Antibody design against an Asp23 family protein from Kroppenstedtia

This site on a Kroppenstedtia Asp23 family protein poses a mixed chemical problem. It is largely helical, with alanines and glycines that offer little side chain to grip, set among long, charged arginines and glutamates. An antibody has to cover the nonpolar patches while leaving the charges paired or in water. All structures and binding effects here are computed estimates and would need confirming by experiment.

Target sequence: MGAPEREVQGALEAAVAAAAANTEGIQKVTGCEVEVKSPESLVREGERAVTVRLKMVVEYGANIPEVGKRVAGGVRQTIFRISGWGLSEIVLEVEDVYLPDHTAEEGPEKG

Starting antibody: VH: EVQLVESGGGLVKPGGSLKLSCAASGFTFDSFYMSWVRQSPEKRLEWVAEVDPDSDYTYYPDTLTGRFTISRDNAKNTLYLEMTSLRSEDTAMYYCASETGRSSYWGQGTLVTVSA VL: DIVMTQSPSSLAVSVGEKVTMSCRSSQSLGSNGQLINLLAWFQQKPGQSPKMLIYWASNRASGVPDRFTGSGSGTDFTLTISSVQAEDLAVYYCKQDFFYQTFGGGTKLEIK

Here is the predicted structure of the unmutated complex.
């Protein structure tokens, strides 16, 4: 197993998590898993070879479907900018909704 | 072999319009982000527009105030740049490009001259 | 916008000499936990379109001679040509892809 394959996948995970965390409406990213079609050496430029699973906390009052679209678009662009590969599938899991002035006292359990 | 061939450049008066085309071959066009980049007579390179593979999103630098429109036709493997309200500072060589973080493909460019 | 500043604007050297040129960004290109700096170096020979030399700040693109070395991170990046050849006559540009795309102003390399 070549070192370049591991390095690209790890770099993608960090970059995808950062892109998602910087998306308007996202409070934070709590999990990020990126899988690349194996073997990586056979993946062609432009091939939809990357699967992403994200766990995130959204800001209170955010339009969750719209935030999800923004996250997906930014993640796809980031993957292409780094690797030249396409996004095959993205799974977005909203774990919680953050209340800026209140914490556990009123919190809904999930978004 | 990847080929990007731009066309549609020419001489146009200030305030005029022009539509550039880029014929792409040698790769799976509908899987790539595509861009236009221009180079001024002073050799300054400036990215002008980008479109995602499905045309869901387009991107422009803040300095271009809605005068340029990028589009693509994946059935024809063709990228377009529509330019309106042209100014003398838009005079440049316009390149069709597709870039990843690891590779870069550029055409030979098409010249646009905006002059009274 | 992220501003990319290159220096020097031009230089002239003899074949075999070492050349170093710099590129500085107004913002870090590796912030927010990213391991990769989205900084590329391009070579444009007279009459040609730009060609990528270096990607991710320090990786050579396919077919690029090993005399070309990219280094740096964050805001400060360097392209080094260890032993300049006659065919290296070109303008060299850096470009960032961290937020949109912006190019540096270029460094013109002339061979004496």
């Amino acid at each position: 197993m070549g070192a370049p394959e591991r390095e690209v996948q790890g770099a993608l995970e960090a970059a995808v998590a950062a892109a998602a965390a910087n998306t308007e409406g996202i409070q934070k990213v709590t999990g990020c898993e990126v899988e690349v079609k194996s073997p990586e050496s056979l993946v062609r430029e432009g091939e939809r070879a990357v699967t992403v699973r994200l766990k995130m906390v959204v800001e209170y009052g955010a339009n969750i479907p719209e935030v999800g679209k923004r996250v997906a678009g930014g993640v796809r662009q980031t993957i292409f900018r780094i690797s030249g590969w396409g996004l095959s599938e993205i799974v977005l899991e909203v774990e919680d909704v953050y209340l800026p002035d209140h914490t556990a006292e009123e919190g809904p359990e999930k978004g | 072999e990847v080929q990007l061939v731009e066309s549609g450049g020419g001489l146009v008066k200030p305030g005029g319009s022009l539509k550039l085309s880029c014929a792409a071959s040698g790769f799976t066009f509908d899987s790539f982000y595509m861009s236009w980049v221009r180079q001024s007579p002073e050799k300054r390179l400036e990215w002008v527009a980008e479109v995602d593979p499905d045309s869901d999103y387009t991107y422009y630098p803040d300095t271009l105030t809605g005068r340029f429109t990028i589009s693509r036709d994946n059935a024809k493997n063709t990228l377009y740049l529509e330019m309106t309200s042209l100014r003398s500072e838009d005079t440049a060589m316009y390149y069709c490009a597709s870039e990843t973080g690891r590779s870069s493909y550029w055409g030979q460019g098409t010249l646009v001259t905006v002059s009274a | 916008d992220i501003v990319m500043t290159q220096s020097p604007s031009s230089l002239a050297v003899s074949v075999g000499e070492k050349v170093t040129m710099s590129c500085r960004s107004s913002q870090s290109l590796g912030s927010n936990g990213q391991l990769i700096n989205l900084l590329a170096w391009f070579q444009q020979k007279p009459g040609q379109s730009p060609k990528m030399l270096i990607y991710w700040a320090s990786n050579r693109a396919s077919g690029v001679p090993d005399r070309f070395t990219g280094s740096g991170s964050g805001t400060d990046f360097t392209l080094t040509i260890s032993s300049v050849q006659a065919e290296d006559l070109a303008v060299y540009y850096c470009k960032q892809d961290f937020f949109y795309q912006t190019f540096g102003g270029g460094t013109k390399l002339e061979i004496k």

Numbering is sequential along each chain. Antibody residues are labelled heavy-chain or light-chain, and unlabelled contact partners belong to the target. At the start, the heavy chain lies against target Q77 and F80, and the light chain against V8, A11 and I82.

The first step, heavy-chain G101N, is predicted to bind much more weakly. The glycine makes a backbone-to-backbone hydrogen bond with target R81, whereas the asparagine variant has no reliable placement. Asparagine may disturb the loop's local fit, though there are no new contacts to confirm this.

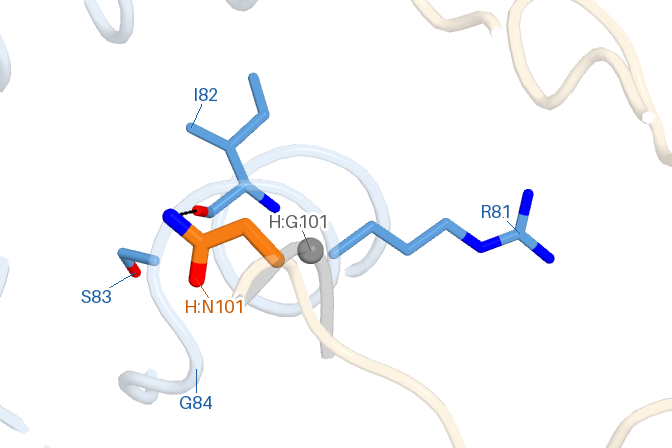
Heavy-chain G101N beside target R81, I82, S83 and G84, with the old side chain gray, the new one orange and target residues blue. Here and below, any dashes link polar atoms that lie close in one sampled model; the description keeps to bonds found in a majority of the models.

Heavy-chain Y33R/Y57F with light-chain G33Y comes out far behind the starting design in the prediction. Heavy-chain Y33 originally rests on target Q77 and F80 and hydrogen-bonds to the Q77 backbone, while heavy-chain Y57 covers G73 and light-chain G33 grazes A14. The variant's position is uncertain. Replacing a ring with a positive charge near target arginines is one plausible cause.

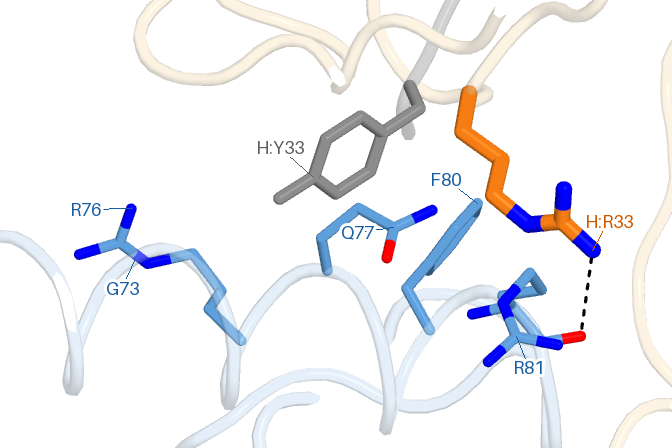
Heavy-chain Y33R near target R76, Q77, F80 and R81.

With heavy-chain F32K and light-chain L35S, the modelled interface improves, and this becomes the running best. The lysine only brushes target E45 and F80, where phenylalanine packed, but the serine hydrogen-bonds to E7, where leucine had no steady partner. The antibody shifts, gaining a hydrogen bond from heavy-chain Y59 to the G73 backbone and losing the salt bridge from heavy-chain D54 to R76. Both substitutions put polar groups near glutamates, and either could be responsible.

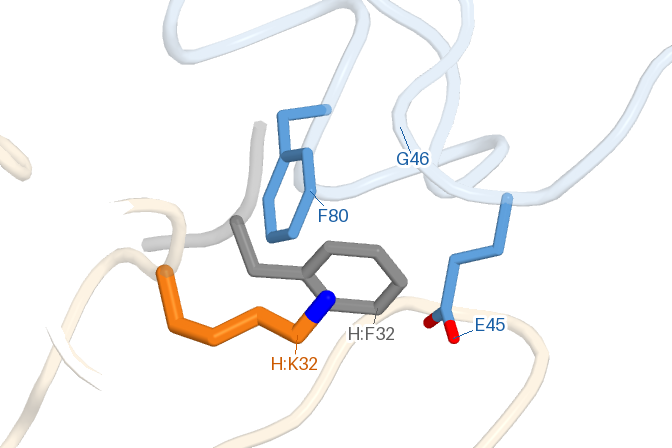
Heavy-chain F32K near target E45, G46 and F80.

Light-chain I36G/F98G is expected to hurt badly. The isoleucine sits against target E7, V8 and A11, and the phenylalanine covers A14, A15 and A18. With both side chains gone, no dependable arrangement emerges, probably because this alanine-rich helix needs the antibody to supply the nonpolar bulk.

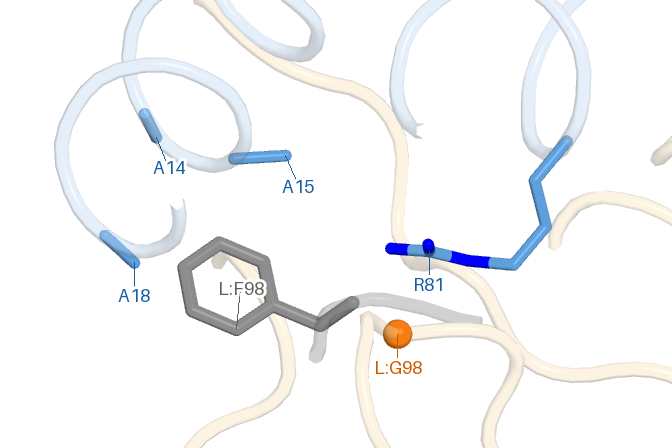
Light-chain F98G near target A14, A15, A18 and R81, with the variant laid onto the earlier design's pose.

Heavy-chain G101Y with light-chain W56F/F99D is predicted to bind far more weakly. The tryptophan touches target V8 and S83 and hydrogen-bonds to the I82 backbone, which a phenylalanine ring cannot do. Aspartate puts a charge where a ring met A18 and N22, and tyrosine adds bulk at the backbone link to R81. The complex is too uncertain to single out a cause.

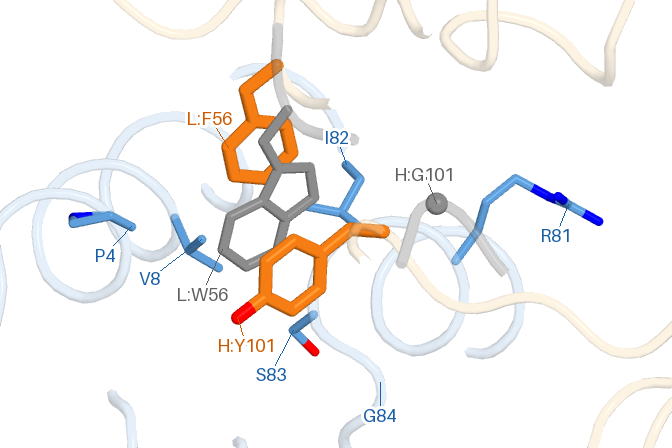
Heavy-chain G101Y and light-chain W56F near target V8, R81, I82 and S83.

For heavy-chain K32Y with light-chain S35Y, the modelled interface deteriorates sharply. The heavy-chain tyrosine gains packing on target E45 and F80 and a hydrogen bond to E45, but the light-chain tyrosine gives up serine's bond to E7. As the antibody shifts, light-chain W56 loses its bond to I82 and light-chain F98 leaves A14. These losses appear to outweigh the local gain.

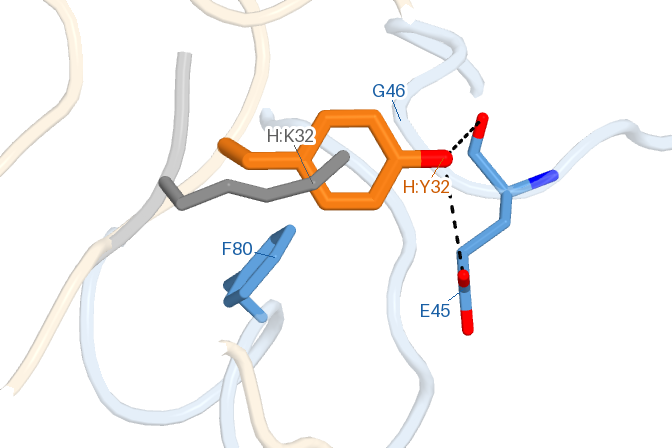
Heavy-chain K32Y near target E45, G46 and F80.

Heavy-chain Y57D with light-chain F99L leaves predicted binding about level, and neither is kept. Aspartate loses the tyrosine's hydrogen bond to the target K69 backbone and its packing on R70 and G73. Leucine retains A18 but not N22. A regained bond from heavy-chain S103 to E45 may compensate.

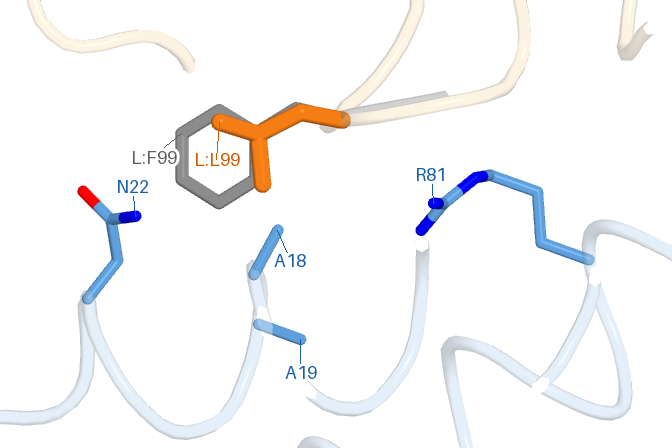
Light-chain F99L near target A18, A19, N22 and R81.

The combination of heavy-chain G101R and light-chain I36Y/F98S falls far behind in the prediction. It alters the backbone link to target R81 and both nonpolar contacts along V8 to A18, and the antibody finds no convincing position. Serine is a poor cover for alanines, but any of these substitutions could contribute.

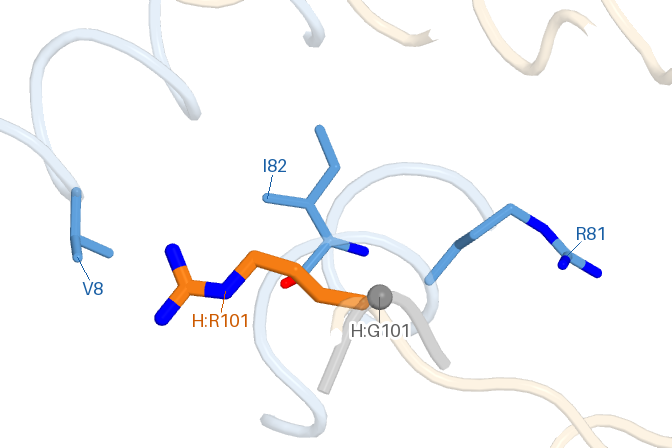
Heavy-chain G101R near target V8, R81 and I82.

Light-chain G33K/F99L/Y100G is predicted to bind more tightly and becomes the running best. Leucine keeps the phenylalanine's contacts with target A18 and N22, the new lysine has no steady partner, and the new glycine lacks the tyrosine's backbone bond to R81. Those contacts do not explain the gain. Salt bridges appear elsewhere, from heavy-chain K32 to E45 and heavy-chain D52 to R76, suggesting that the antibody settles slightly differently.

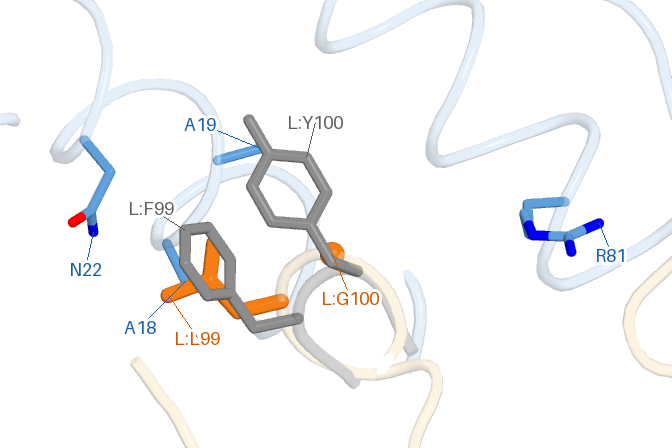
Light-chain F99L/Y100G near target A18, A19, N22 and R81.

Heavy-chain G101K/R102Q/S104E makes little predicted difference and is set aside. Lysine trades the backbone bond to target R81 for packing on S83, glutamine loses arginine's bond to the S83 backbone, and glutamate finds no partner. New hydrogen bonds from heavy-chain T100 and S103 to E45 may offset the losses. A long side chain at heavy-chain position 101 can thus be tolerated in this setting.

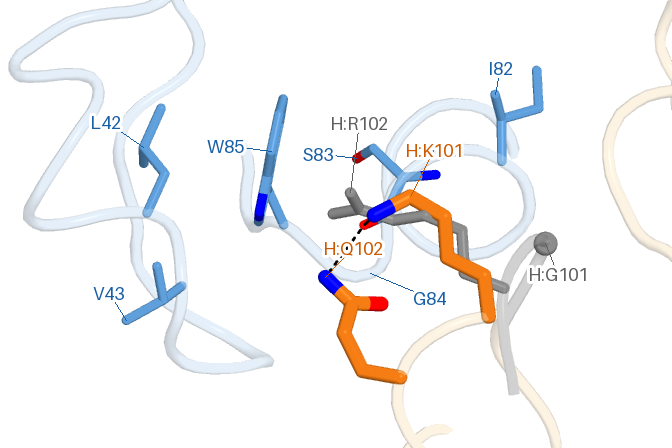
Heavy-chain G101K/R102Q near target I82, S83, G84 and W85, with the old binder laid onto the new pose.

Heavy-chain G101D with light-chain S35G is expected to hurt considerably. Aspartate keeps the backbone bond to target R81 and adds contact with I82, though a charge suits that nonpolar neighbour poorly. Glycine loses the serine's backbone and side-chain bonds to E7, and light-chain Q34 slips off A11. Either change could account for the drop.

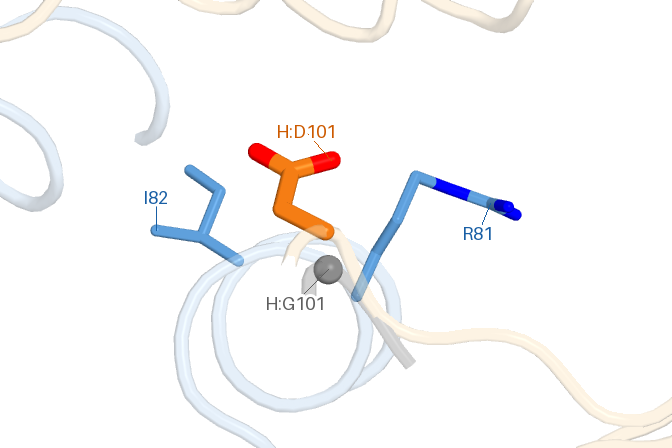
Heavy-chain G101D beside target R81 and I82.

Light-chain Q34S comes out ahead in the prediction and is carried forward. Serine retains glutamine's packing on target E7, G10 and A11 while adding hydrogen bonds to the E7 backbone and side chain. Light-chain K33 now forms a salt bridge with E13. This substitution stands alone, so the gain belongs to it, probably because a short hydroxyl side chain lets the loop bond close against the helix.

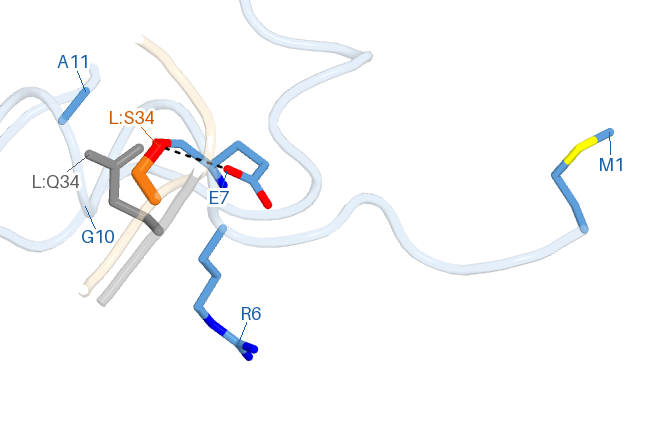
Light-chain Q34S near target E7, G10 and A11.

Heavy-chain D52N with light-chain S31G/S35T is predicted to bind more weakly. Neutral asparagine loses the salt bridge to target R76. Threonine preserves the bonds to E7, and glycine gives up only a glancing contact with G10, but light-chain K33 parts from E13. The lost charge pairs are the likeliest explanation.

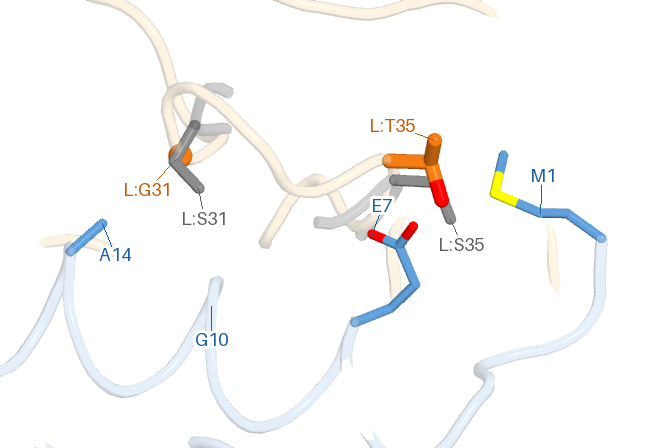
Light-chain S31G/S35T near target E7, G10 and A14.

Predicted binding is essentially unchanged by heavy-chain G101S, so glycine stays. Serine keeps the backbone bond to target R81 and adds one to the I82 backbone, while light-chain W56 loses its own bond there. This looks like an even exchange.

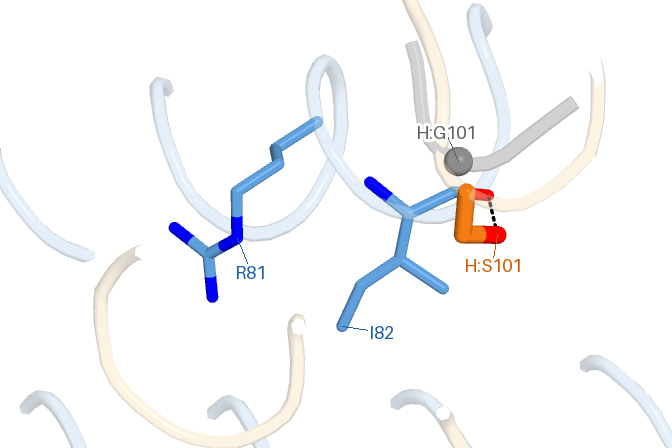
Heavy-chain G101S beside target R81 and I82.

With heavy-chain Y33L and light-chain I36Y/L99Y, the modelled interface deteriorates. The heavy-chain leucine keeps target F80 and reaches R81 but leaves R76 and Q77. Light-chain Y36 loses A11, and light-chain Y99 exchanges A18 for A19. Light-chain S34 and S35 each lose bonding to E7, perhaps because the larger neighbour displaces their loop.

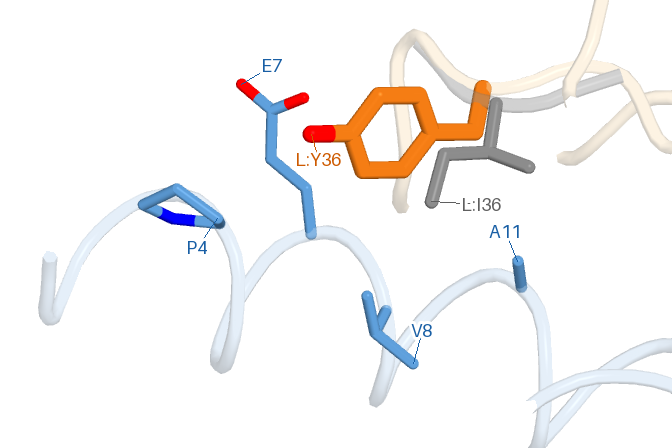
Light-chain I36Y near target P4, E7, V8 and A11.

The best design overall carries heavy-chain F32K and light-chain G33K/Q34S/L35S/F99L/Y100G. It comes out far ahead of the start in the prediction, with a confidently modelled interface.

Final antibody: VH: EVQLVESGGGLVKPGGSLKLSCAASGFTFDSKYMSWVRQSPEKRLEWVAEVDPDSDYTYYPDTLTGRFTISRDNAKNTLYLEMTSLRSEDTAMYYCASETGRSSYWGQGTLVTVSA VL: DIVMTQSPSSLAVSVGEKVTMSCRSSQSLGSNKSSINLLAWFQQKPGQSPKMLIYWASNRASGVPDRFTGSGSGTDFTLTISSVQAEDLAVYYCKQDFLGQTFGGGTKLEIK

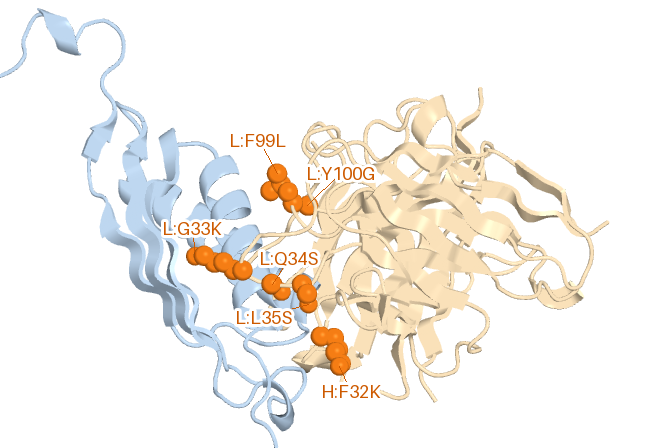
The final complex, with the target pale blue, the antibody pale orange and side chains that differ from the start shown as orange spheres.

The predictions favor short hydroxyl side chains at light-chain positions 34 and 35 for target E7, with the clearest evidence for S34. They also favor nonpolar cover from light-chain I36, F98 and L99 along V8 to A18, and an aromatic heavy-chain Y33 over Q77 and F80. Opposite charges complete the preferred interface: heavy-chain K32 with E45, heavy-chain D52 and D56 with R76, light-chain K33 with E13, and light-chain D97 with R81. Light-chain W56 and heavy-chain G101 bond to the target backbone at I82 and R81. Glycine or serine is the best-supported choice at heavy-chain 101, where asparagine alone is predicted to hurt badly, although the tolerated lysine variant argues against a simple size rule. The predictions discourage stripping the nonpolar cover, crowding the loop at E7 with tyrosines and neutralizing heavy-chain D52, with the caution that each was tested only alongside other substitutions.